# Editing an antibody Fv against a ribonuclease P protein

The starting design was an antibody Fv modelled against the ribonuclease P protein component from the Patescibacteria group. Its heavy chain lay against a helical face, and both chains gathered around a neighbouring short helical turn and its flanking loops. No binding measurements entered this work, and every structure and effect described was predicted.

Target sequence: MLPRHHRLPLRFFRHQLQKSGRSISTLDLTLYYGSRESPESPSRLAIIISKKLIPSAVKRNLFRRQLQHHLHSLLPTIPVGYDFLILPKPSSLHLNFDQQRESLEKLFSKINTD

Starting design: VH: EVQLVESGGGLVQPGGSLRLSCAASGFTISDDAMHWVRQAPGKGLEWVGWINSFLGLTDYADSVKGRFTISADTSKNTAYLQMNSLRAEDTAVYYCARGHGSDFYWGQGTLVTVSS VL: DIQMTQSPSSLSASVGDRVTITCRASQDIDDGLAWYQQKPGKAPKLLIYSADTLKSGVPSRFSGSGSGTDFTLTISSLQPEDFATYYCQQYYSTSLTFGQGTKVEIK

Predicted starting complex, target first:
């Protein structure tokens, strides 16, 4: 589970990130991201799993917790001062626990922070 | 060492039922997606379906949807393919496979023959 | 299900030839495509994933290209051990689909 100061409030930030933030896509995941006002602010992250991908809310929450575990462990390598929104794609359901981490690492390695 | 051993194949009449087993060793089946793939004699590969037993998710090829059911018993480290309403075109060698990303670790296969 | 159509269904070639096999998806699958090699009596072997990424240990004469709907497997200089059947396979969706296969035979 992510610490509270690393959690992105979805109600206010989801639409802005999807409309005006940068995006990166891999086969398994889409990432929307944008700078926070202070580049020294802790990065905030959220995961949105669609009902179309996983109809059961219980199973969506289970998958979300798996991905959040990996995000927590990856925090030291993730750029500071950003908001991140992660959307799993259908192929991500084929990944085992270790492959989920590898897929997230690949995703974040593609970020342009210039 | 990863091993997958299929069993339960045989001769069955059209309209009949059969249950295949896939006993796994060298890994825990709840850690990976488990697939069934079939190959008719002299023909190509056809994916049948998969189960992710950790999330409780399944999906099936259109050709078998509604007739076949994939399940797993994690206490026995075994996946199952329940085949109902069998047709002649279901005749094939059935492989179980451990999904590991885009790669598969395959069993030896078990032959299912659907014939009068 | 996403349909995967390979072309040709078979071809004859000599050692040293350049071989090209194509695969077309019925819808955009991004780069969610793998290529497999299968020899008689053997399990399929993964060659390429993500359309163009060579699996570790696969010879560099194999290459893949394409994205979206049209994909190509190329063997730059065919070797005796490359005579086999090749399959494309999409893993973009939750259901998987193989192409029908392309048999590469000795001329």
């Amino acid at each position: 589970m992510l610490p509270r100061h690393h959690r992105l409030p979805l109600r206010f930030f989801r639409h802005q990130l999807q409309k005006s933030g940068r995006s990166i896509s891999t086969l398994d995941l889409t990432l929307y991201y944008g700078s926070r006002e202070s580049p020294e602010s802790p990065s905030r992250l959220a995961i949105i799993i669609s009902k179309k991908l996983i109809p059961s809310a219980v199973k969506r929450n289970l998958f979300r917790r798996q991905l959040q575990h990996h995000l927590h462990s990856l925090l030291p390598t993730i750029p500071v001062g950003y908001d991140f929104l992660i959307l799993p794609k259908p192929s991500s359901l084929h990944l085992n626990f270790d492959q989920q981490r590898e897929s997230l690492e690949k995703l974040f390695s593609k970020i342009n922070t210039d | 060492e990863v091993q997958l051993v299929e069993s339960g194949g045989g001769l069955v009449q059209p309209g009949g039922s059969l249950r295949l087993s896939c006993a796994a060793s060298g890994f825990t089946i709840s850690d990976d997606a488990m697939h069934w793939v079939r190959q008719a004699p002299g023909k190509g590969l056809e994916w049948v379906g998969w189960i992710n037993s950790f999330l409780g998710l399944t999906d099936y090829a259109d050709s078998v949807k509604g007739r076949f059911t994939i399940s797993a018993d994690t206490s026995k480290n075994t996946a199952y393919l329940q085949m109902n309403s069998l047709r002649a075109e279901d005749t094939a060698v059935y492989y179980c496979a451990r999904g590991h990303g885009s790669d598969f670790y395959w069993g030896q296969g078990t032959l299912v023959t659907v014939s009068s | 299900d996403i349909q995967m159509t390979q072309s040709p269904s078979s071809l004859s070639a000599s050692v040293g030839d350049r071989v090209t096999i194509t695969c077309r998806a019925s819808q955009d699958i991004d780069d969610g495509l793998a290529w497999y090699q299968q020899k008689p009596g053997k399990a399929p072997k993964l060659l390429i994933y993500s359309a163009d990424t060579l699996k570790s240990g696969v010879p560099s004469r194999f290459s893949g290209s394409g994205s979206g709907t049209d994909f190509t497997l190329t063997i730059s200089s065919l070797q005796p051990e490359d005579f086999a059947t090749y399959y494309c396979q999409q893993y973009y969706s939750t259901s998987l689909t193989f192409g029908q296969g392309t048999k590469v035979e000795i001329k």

Binder residues carry the prefix H: (heavy) or L: (light) and are numbered sequentially along each chain; unprefixed residues belong to the target. CDR-H2 covered Leu62, Phe63, Gln66 and Leu93, while CDR-L3 met Leu27, Pro90 and His94. Polar contacts reached Lys59, Lys89, Asn96 and Gln99. Each candidate was made from, and compared with, the best design so far, here called the parent sequence.

## H:F54R, H:L55R and L:S93F

In CDR-H2, H:Phe54 packed against Gln66, and H:Leu55 against Leu62 and Phe63. In CDR-L3, L:Ser93 made a backbone hydrogen bond to His94. The candidate with H:F54R, H:L55R and L:S93F was judged probably a far worse binder. It had no reliable pose. Two positive charges plausibly suited the largely nonpolar patch poorly, though the edits could not be separated.

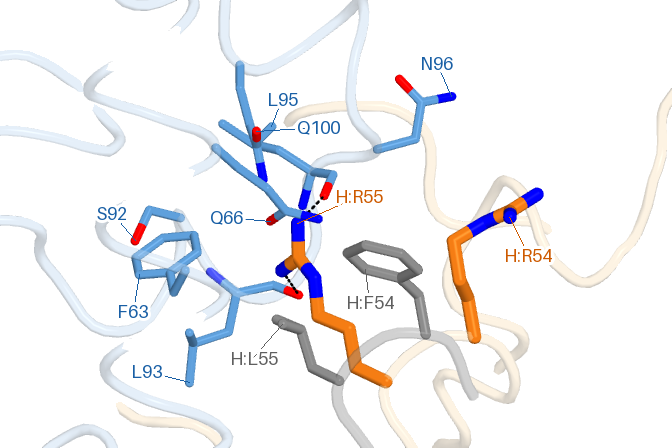
H:L55R and H:F54R near Phe63, Gln66 and Leu93, with old side chains in gray, new ones in orange and target residues in blue. Throughout, dashed lines are the polar contacts of just the one model drawn; the text counts only contacts that most of the models share.

## H:F54I, H:L55N and H:L57M

H:F54I and H:L55N altered the same pair, and H:L57M replaced a leucine resting on Leu93. Carrying these edits, the modelled complex appeared far less stable than that of the parent sequence. No dependable placement emerged. The polar asparagine facing Leu62 and Phe63 was one possible cause.

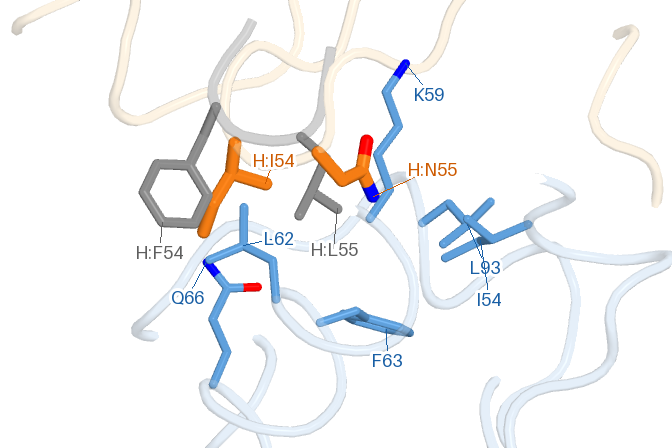
H:F54I and H:L55N, laid onto the parent pose, near Leu62, Phe63 and Gln66.

## L:T94S

L:T94S removed a methyl group from a CDR-L3 threonine that packed against Pro90. Where this edit was made, predicted affinity slipped. Serine only grazed Pro90, and the pose shifted. H:Ala33 gained His94 and H:Asn52 bonded to the Leu93 backbone, but hydrogen bonds to Asn96 and Gln99 disappeared. The methyl had probably helped seat the loop.

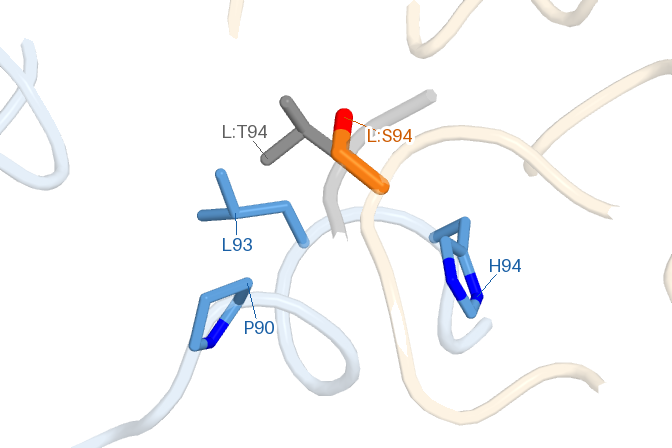
L:T94S beside Pro90, Leu93 and His94.

## H:W50Q, L:S50G and L:L96V

H:W50Q replaced a tryptophan lying on Leu93 and His94, and L:L96V shortened another partner of His94. L:S50G altered a CDR-L2 serine without a steady contact. This candidate was probably a much worse binder, according to the prediction. Its position on the target was unresolved, perhaps because too much nonpolar surface had been withdrawn around His94.

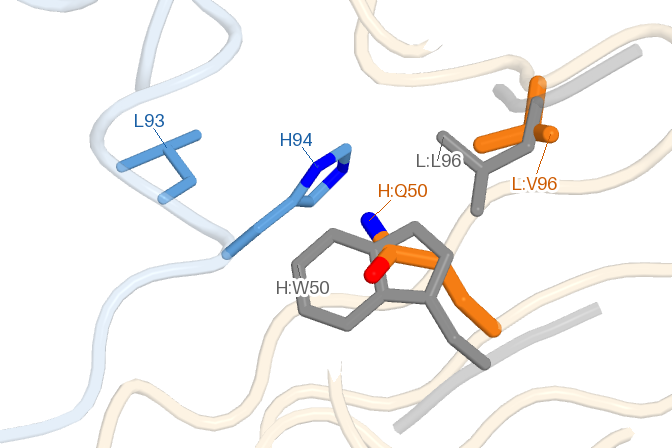
H:W50Q and L:L96V with Leu93 and His94.

## H:L55T

H:L55T changed only the leucine covering Leu62 and Phe63. With this edit, the computed complex appeared far less stable, and no convincing pose remained. The result isolated position 55 as sensitive: short, partly polar threonine presumably could not reproduce leucine's fit against the helix.

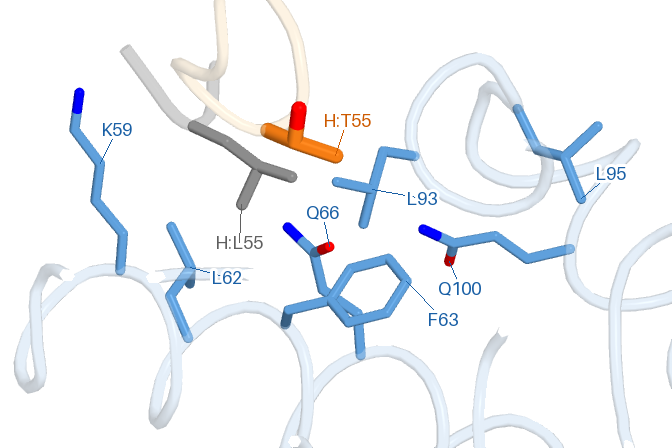
H:L55T near Leu62, Phe63 and Leu93.

## H:D32T, L:S50T and L:Y91W

H:D32T replaced the CDR-H1 aspartate hydrogen-bonded to Asn96, L:S50T enlarged the unengaged serine, and L:Y91W replaced a tyrosine packed against Leu27. Under these edits, predicted affinity fell. H:Thr32 scarcely reached Asn96, L:Thr50 brushed Leu27 and Lys106, and L:Trp91 packed on His94 instead. That new packing apparently did not repay the two weakened contacts.

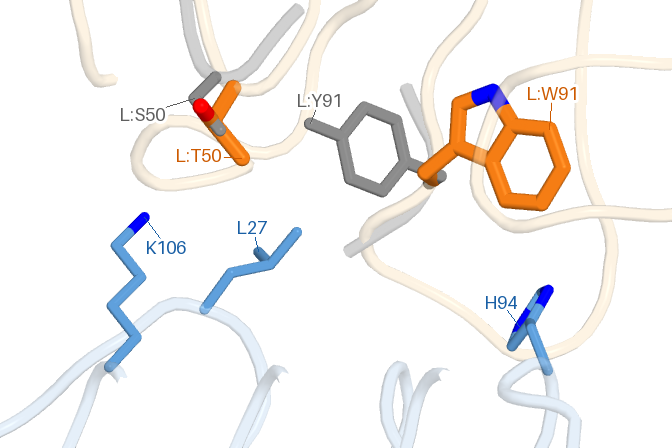
L:Y91W and L:S50T with Leu27, His94 and Lys106.

## H:H100P

H:H100P placed proline in CDR-H3, where histidine had hydrogen-bonded to Asn96. The model marked this candidate as probably a better binder, and it became the parent sequence. Proline packed against His94, as did H:Ala33; H:Asn52 bonded to the Leu93 backbone, and L:Asp30 met Leu27. The bond from H:Gly101 to Qln99's side of the site was lost, along with packing between L:Leu96 and His94. The compact ring may have stiffened the loop while offering His94 a nonpolar face.

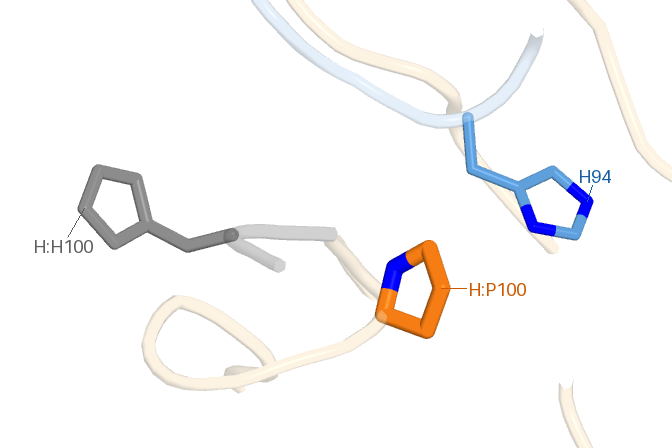
H:H100P beside His94, with the earlier binder laid onto the new pose.

## H:L55W

H:L55W put a large aromatic ring in place of the leucine on Leu62 and Phe63. Carrying it, the predicted complex appeared much less stable than the parent's. Tryptophan reached Ile54, Lys59, Phe63 and Leu93 and made a backbone bond to Lys59, while L:Asp31 gained a salt bridge to Lys106. However, H:Trp50 lost Leu93, H:Phe54 lost Gln66 and H:Gly56 lost its backbone bond to Lys59. The ring seemed to displace its neighbours, suggesting that fit mattered more than bulk.

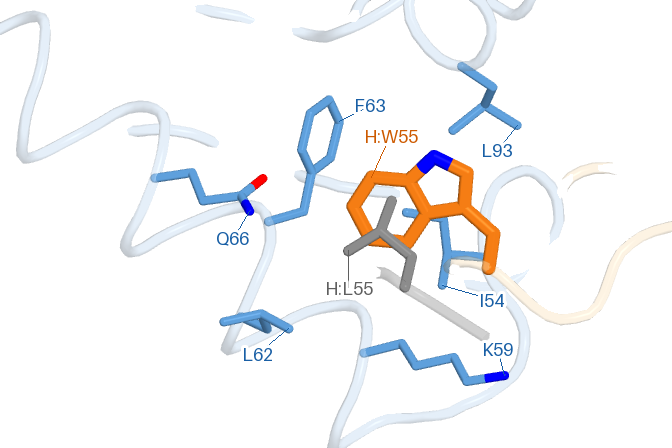
H:L55W among Ile54, Lys59, Leu62, Phe63 and Leu93.

## H:L55W and H:G56W

H:L55W, again replacing the partner of Leu62 and Phe63, was paired with H:G56W at the glycine whose backbone bonded to Lys59. Where both were made, predicted affinity dropped sharply. The binder found no trustworthy pose, and adjacent tryptophans probably overcrowded the loop.

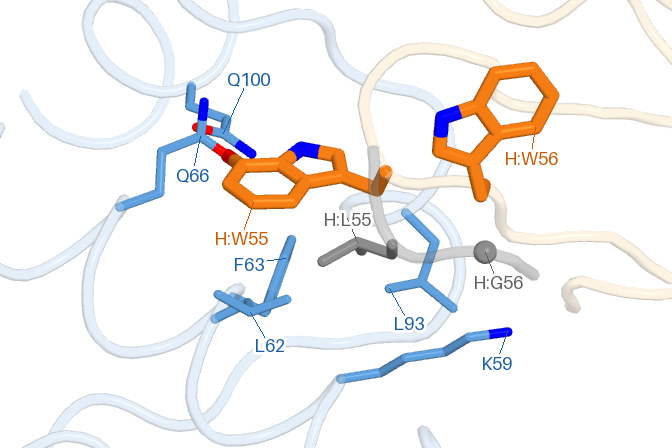
H:L55W and H:G56W near Lys59, Leu62 and Phe63.

## H:F54Y, L:T53K and L:Y91R

H:F54Y added a hydroxyl to the ring on Gln66, L:T53K changed a CDR-L2 residue with no steady contact, and L:Y91R replaced the tyrosine on Leu27. The prediction pointed to a far worse binder. H:Tyr54 packed on Leu62 and Gln66, L:Lys53 remained unengaged, and L:Arg91 only skimmed Leu27 and Ser91. L:Leu96 regained His94, but L:Asp30 left Leu27 and L:Thr94 left Leu93. Poorer light-chain packing was a likely contributor.

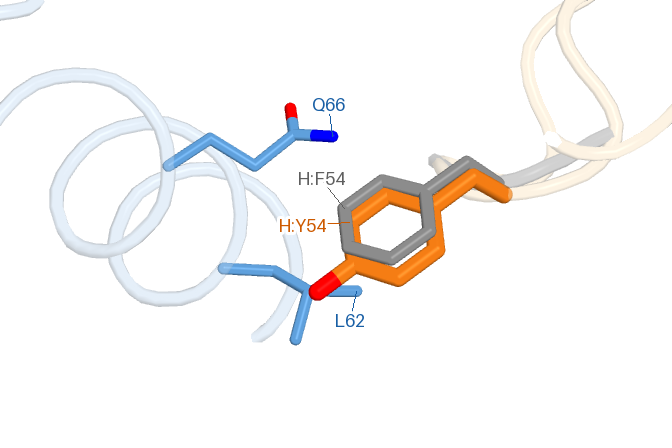
H:F54Y with Leu62 and Gln66.

## L:Y92K

L:Y92K replaced a CDR-L3 tyrosine that packed on Leu27 and shared a backbone hydrogen bond with Ser91. With lysine there, the modelled complex appeared less stable. Both contacts survived, and L:Asp31 gained the Lys106 salt bridge, although L:Asp30 lost Leu27. These small differences did not clearly explain the decline.

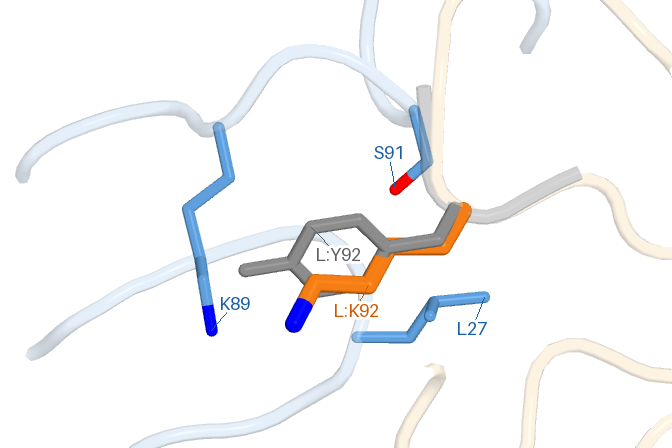
L:Y92K with Leu27, Lys89 and Ser91.

## H:F54H, L:S93A and L:T94I

H:F54H altered the ring on Gln66, and L:S93A trimmed a serine now only brushing Pro90 and His94. L:T94I replaced a threonine that packed on Pro90 and Leu93 and made a backbone bond to His94. With these edits, predicted affinity climbed, and all three passed into the parent sequence. H:His54 hydrogen-bonded to Gln66, L:Ala93 made a backbone bond to His94, and L:Ile94 kept threonine's contacts. A polar partner for glutamine and a more hydrophobic branch on Pro90 were both plausible benefits, but neither was tested alone.

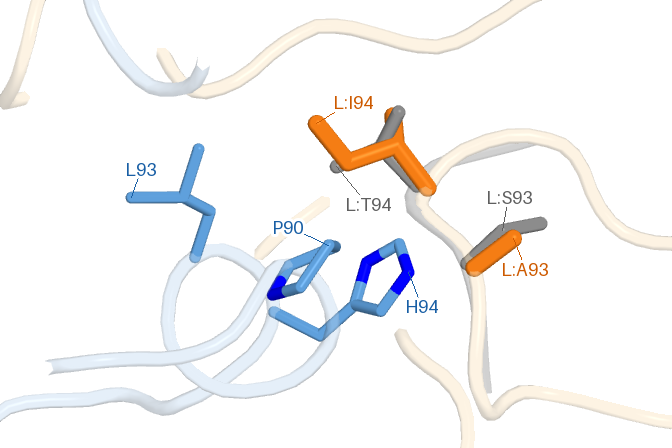
L:T94I and L:S93A with Pro90, Leu93 and His94.

## L:G32L, L:Y92T and L:L96H

L:G32L enlarged a CDR-L1 glycine grazing Leu27, and L:L96H replaced a leucine grazing His94. L:Y92T shortened the tyrosine that packed on Leu27 and Lys89 and bonded to the Ser91 backbone. This combination was rated probably a much worse binder. No pose could be assigned with confidence; crowding and lost packing around Leu27 were both possible.

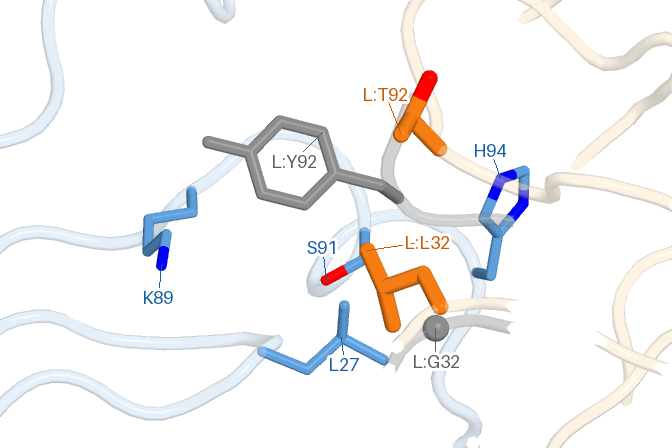
L:Y92T and L:G32L, laid onto the parent pose, near Leu27, Lys89 and Ser91.

## H:D31E, H:G56S and L:Y91W

H:D31E lengthened a CDR-H1 aspartate at the fringe of Asn96 and Phe97. H:G56S altered the glycine bonded to Lys59, and L:Y91W the tyrosine on Leu27. Carrying them, the computed complex appeared less stable. Both heavy-chain positions kept their contacts, whereas L:Trp91 made only glancing contact with Leu27 and Ser91. As before, tryptophan seemed a poorer fit for Leu27.

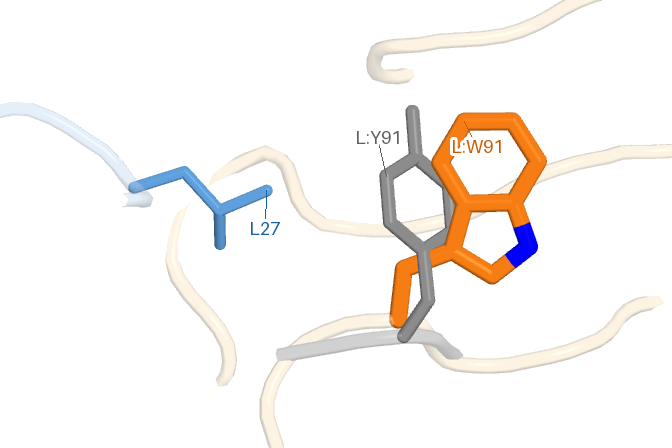
L:Y91W beside Leu27.

## H:D103L and L:Y92K

H:D103L replaced a CDR-H3 aspartate hydrogen-bonded to Gln99. L:Y92K again replaced the tyrosine touching Leu27, Lys89 and the Ser91 backbone. Where the pair was introduced, predicted affinity rose, and the candidate became the parent sequence. H:Leu103 had no steady contact, L:Lys92 retained only Leu27, H:Pro100 moved from His94 to Gln99, and L:Asp30 left Leu27. The contacts did not account for the gain. L:Y92K alone had been unfavourable, but in an earlier parent, so H:D103L could not be given sole credit.

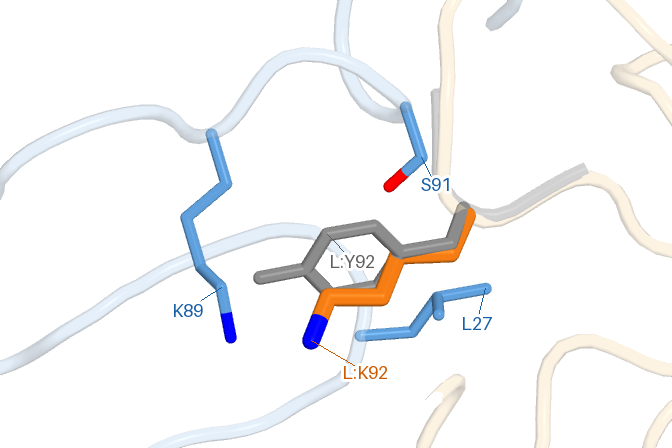
L:Y92K near Leu27, Lys89 and Ser91.

## H:D32Y, H:P100Y and L:T53S

H:D32Y replaced the aspartate that bonded to and packed on Asn96, H:P100Y the proline on Gln99, and L:T53S an unengaged threonine. The resulting design was predicted to be a far worse binder. It lacked a credible pose, possibly because two large rings could not fit where compact residues had sat.

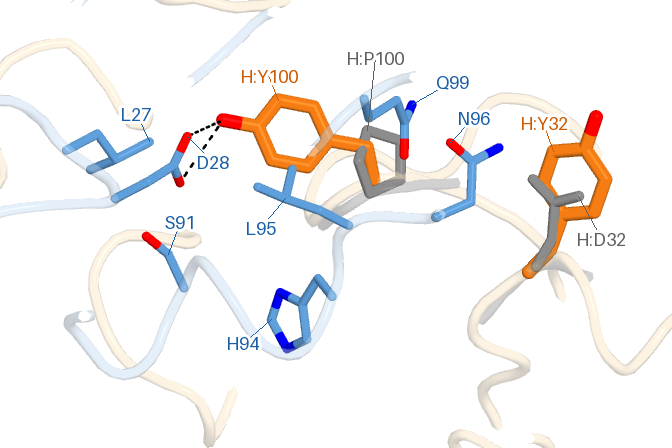
H:P100Y and H:D32Y near His94, Asn96 and Gln99.

## H:D32L and L:D31T

H:D32L removed the carboxylate bonded to Asn96, and L:D31T removed the one forming a salt bridge with Lys106. Without them, the modelled complex appeared far less stable. H:Leu32 still packed on Asn96 but could not hydrogen-bond, and L:Thr31 made no lasting contact. L:Asp30 exchanged its Lys89 salt bridge for packing on Leu27, and H:Ala33 lost His94. The combined loss of polar anchors was the likely cause.

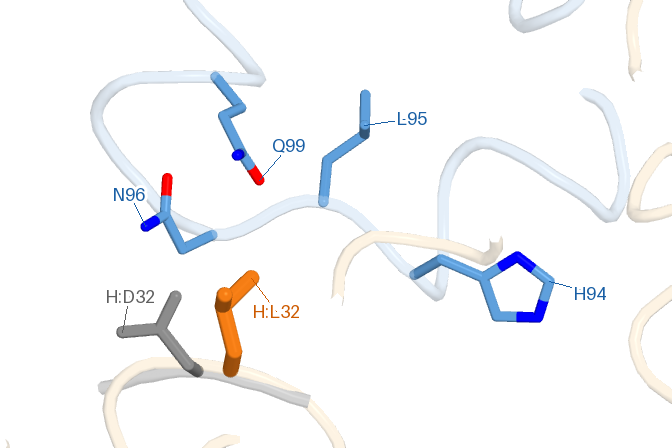
H:D32L near His94, Leu95, Asn96 and Gln99.

## H:G101S

H:G101S added a side chain to a CDR-H3 glycine lying lightly against His94. Where it was made, predicted affinity slipped. Serine bonded to and packed on His94, which also gained H:His35 and H:Pro100, and the proline reached Leu95. Yet both salt bridges, to Lys89 and Lys106, were lost, as was the packing of H:Asp32 on Asn96. A closer central grip seemed to have cost more at the edges.

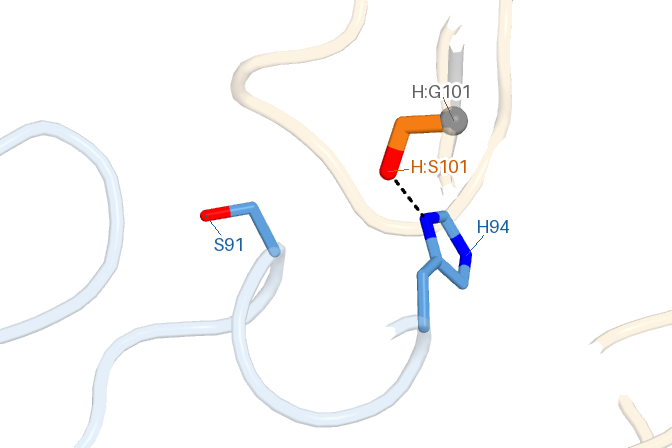
H:G101S with Ser91 and His94.

## The final design and the target's preferences

The best design carried H:F54H, H:H100P, H:D103L, L:Y92K, L:S93A and L:T94I. It was predicted to bind far better than the start, with a confidently modelled interface.

Final sequence: VH: EVQLVESGGGLVQPGGSLRLSCAASGFTISDDAMHWVRQAPGKGLEWVGWINSHLGLTDYADSVKGRFTISADTSKNTAYLQMNSLRAEDTAVYYCARGPGSLFYWGQGTLVTVSS VL: DIQMTQSPSSLSASVGDRVTITCRASQDIDDGLAWYQQKPGKAPKLLIYSADTLKSGVPSRFSGSGSGTDFTLTISSLQPEDFATYYCQQYKAISLTFGQGTKVEIK

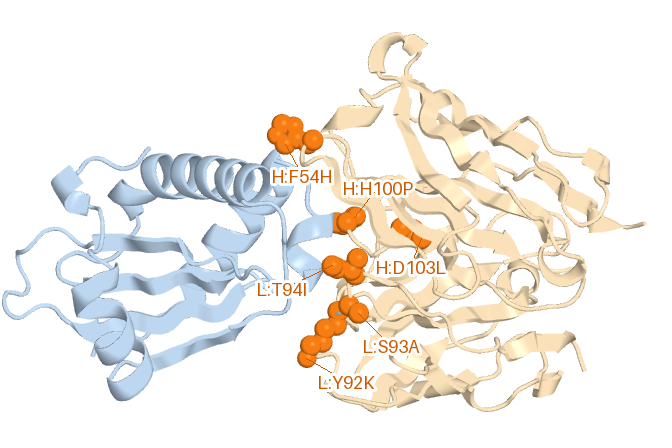
The whole final complex, with the target in pale blue, the binder in pale orange and side chains differing from the start as orange spheres.

The predictions favoured a closely fitted nonpolar centre. Leu62 and Phe63 were best served by H:Leu55, for which both a smaller and a larger residue did far worse. H:Trp50, H:Leu57 and L:Ile94 covered Leu93, with the tryptophan also on His94 and the branched isoleucine on Pro90. Leu27 appeared to prefer tyrosine at L:91, while the value of lysine at L:92 depended on context. CDR-H3 did best with compact H:Pro100 and H:Gly101.

Around this centre, the models favoured polar partners: H:Asp32 for Asn96, H:His54 for Gln66, and L:Asp30 and L:Asp31 for Lys89 and Lys106, although these preferences were not tested singly. They argued against polar or bulky residues at H:55, trimming L:94 to serine, stripping the carboxylates that engaged the rim, and adding local contacts at the expense of established ones.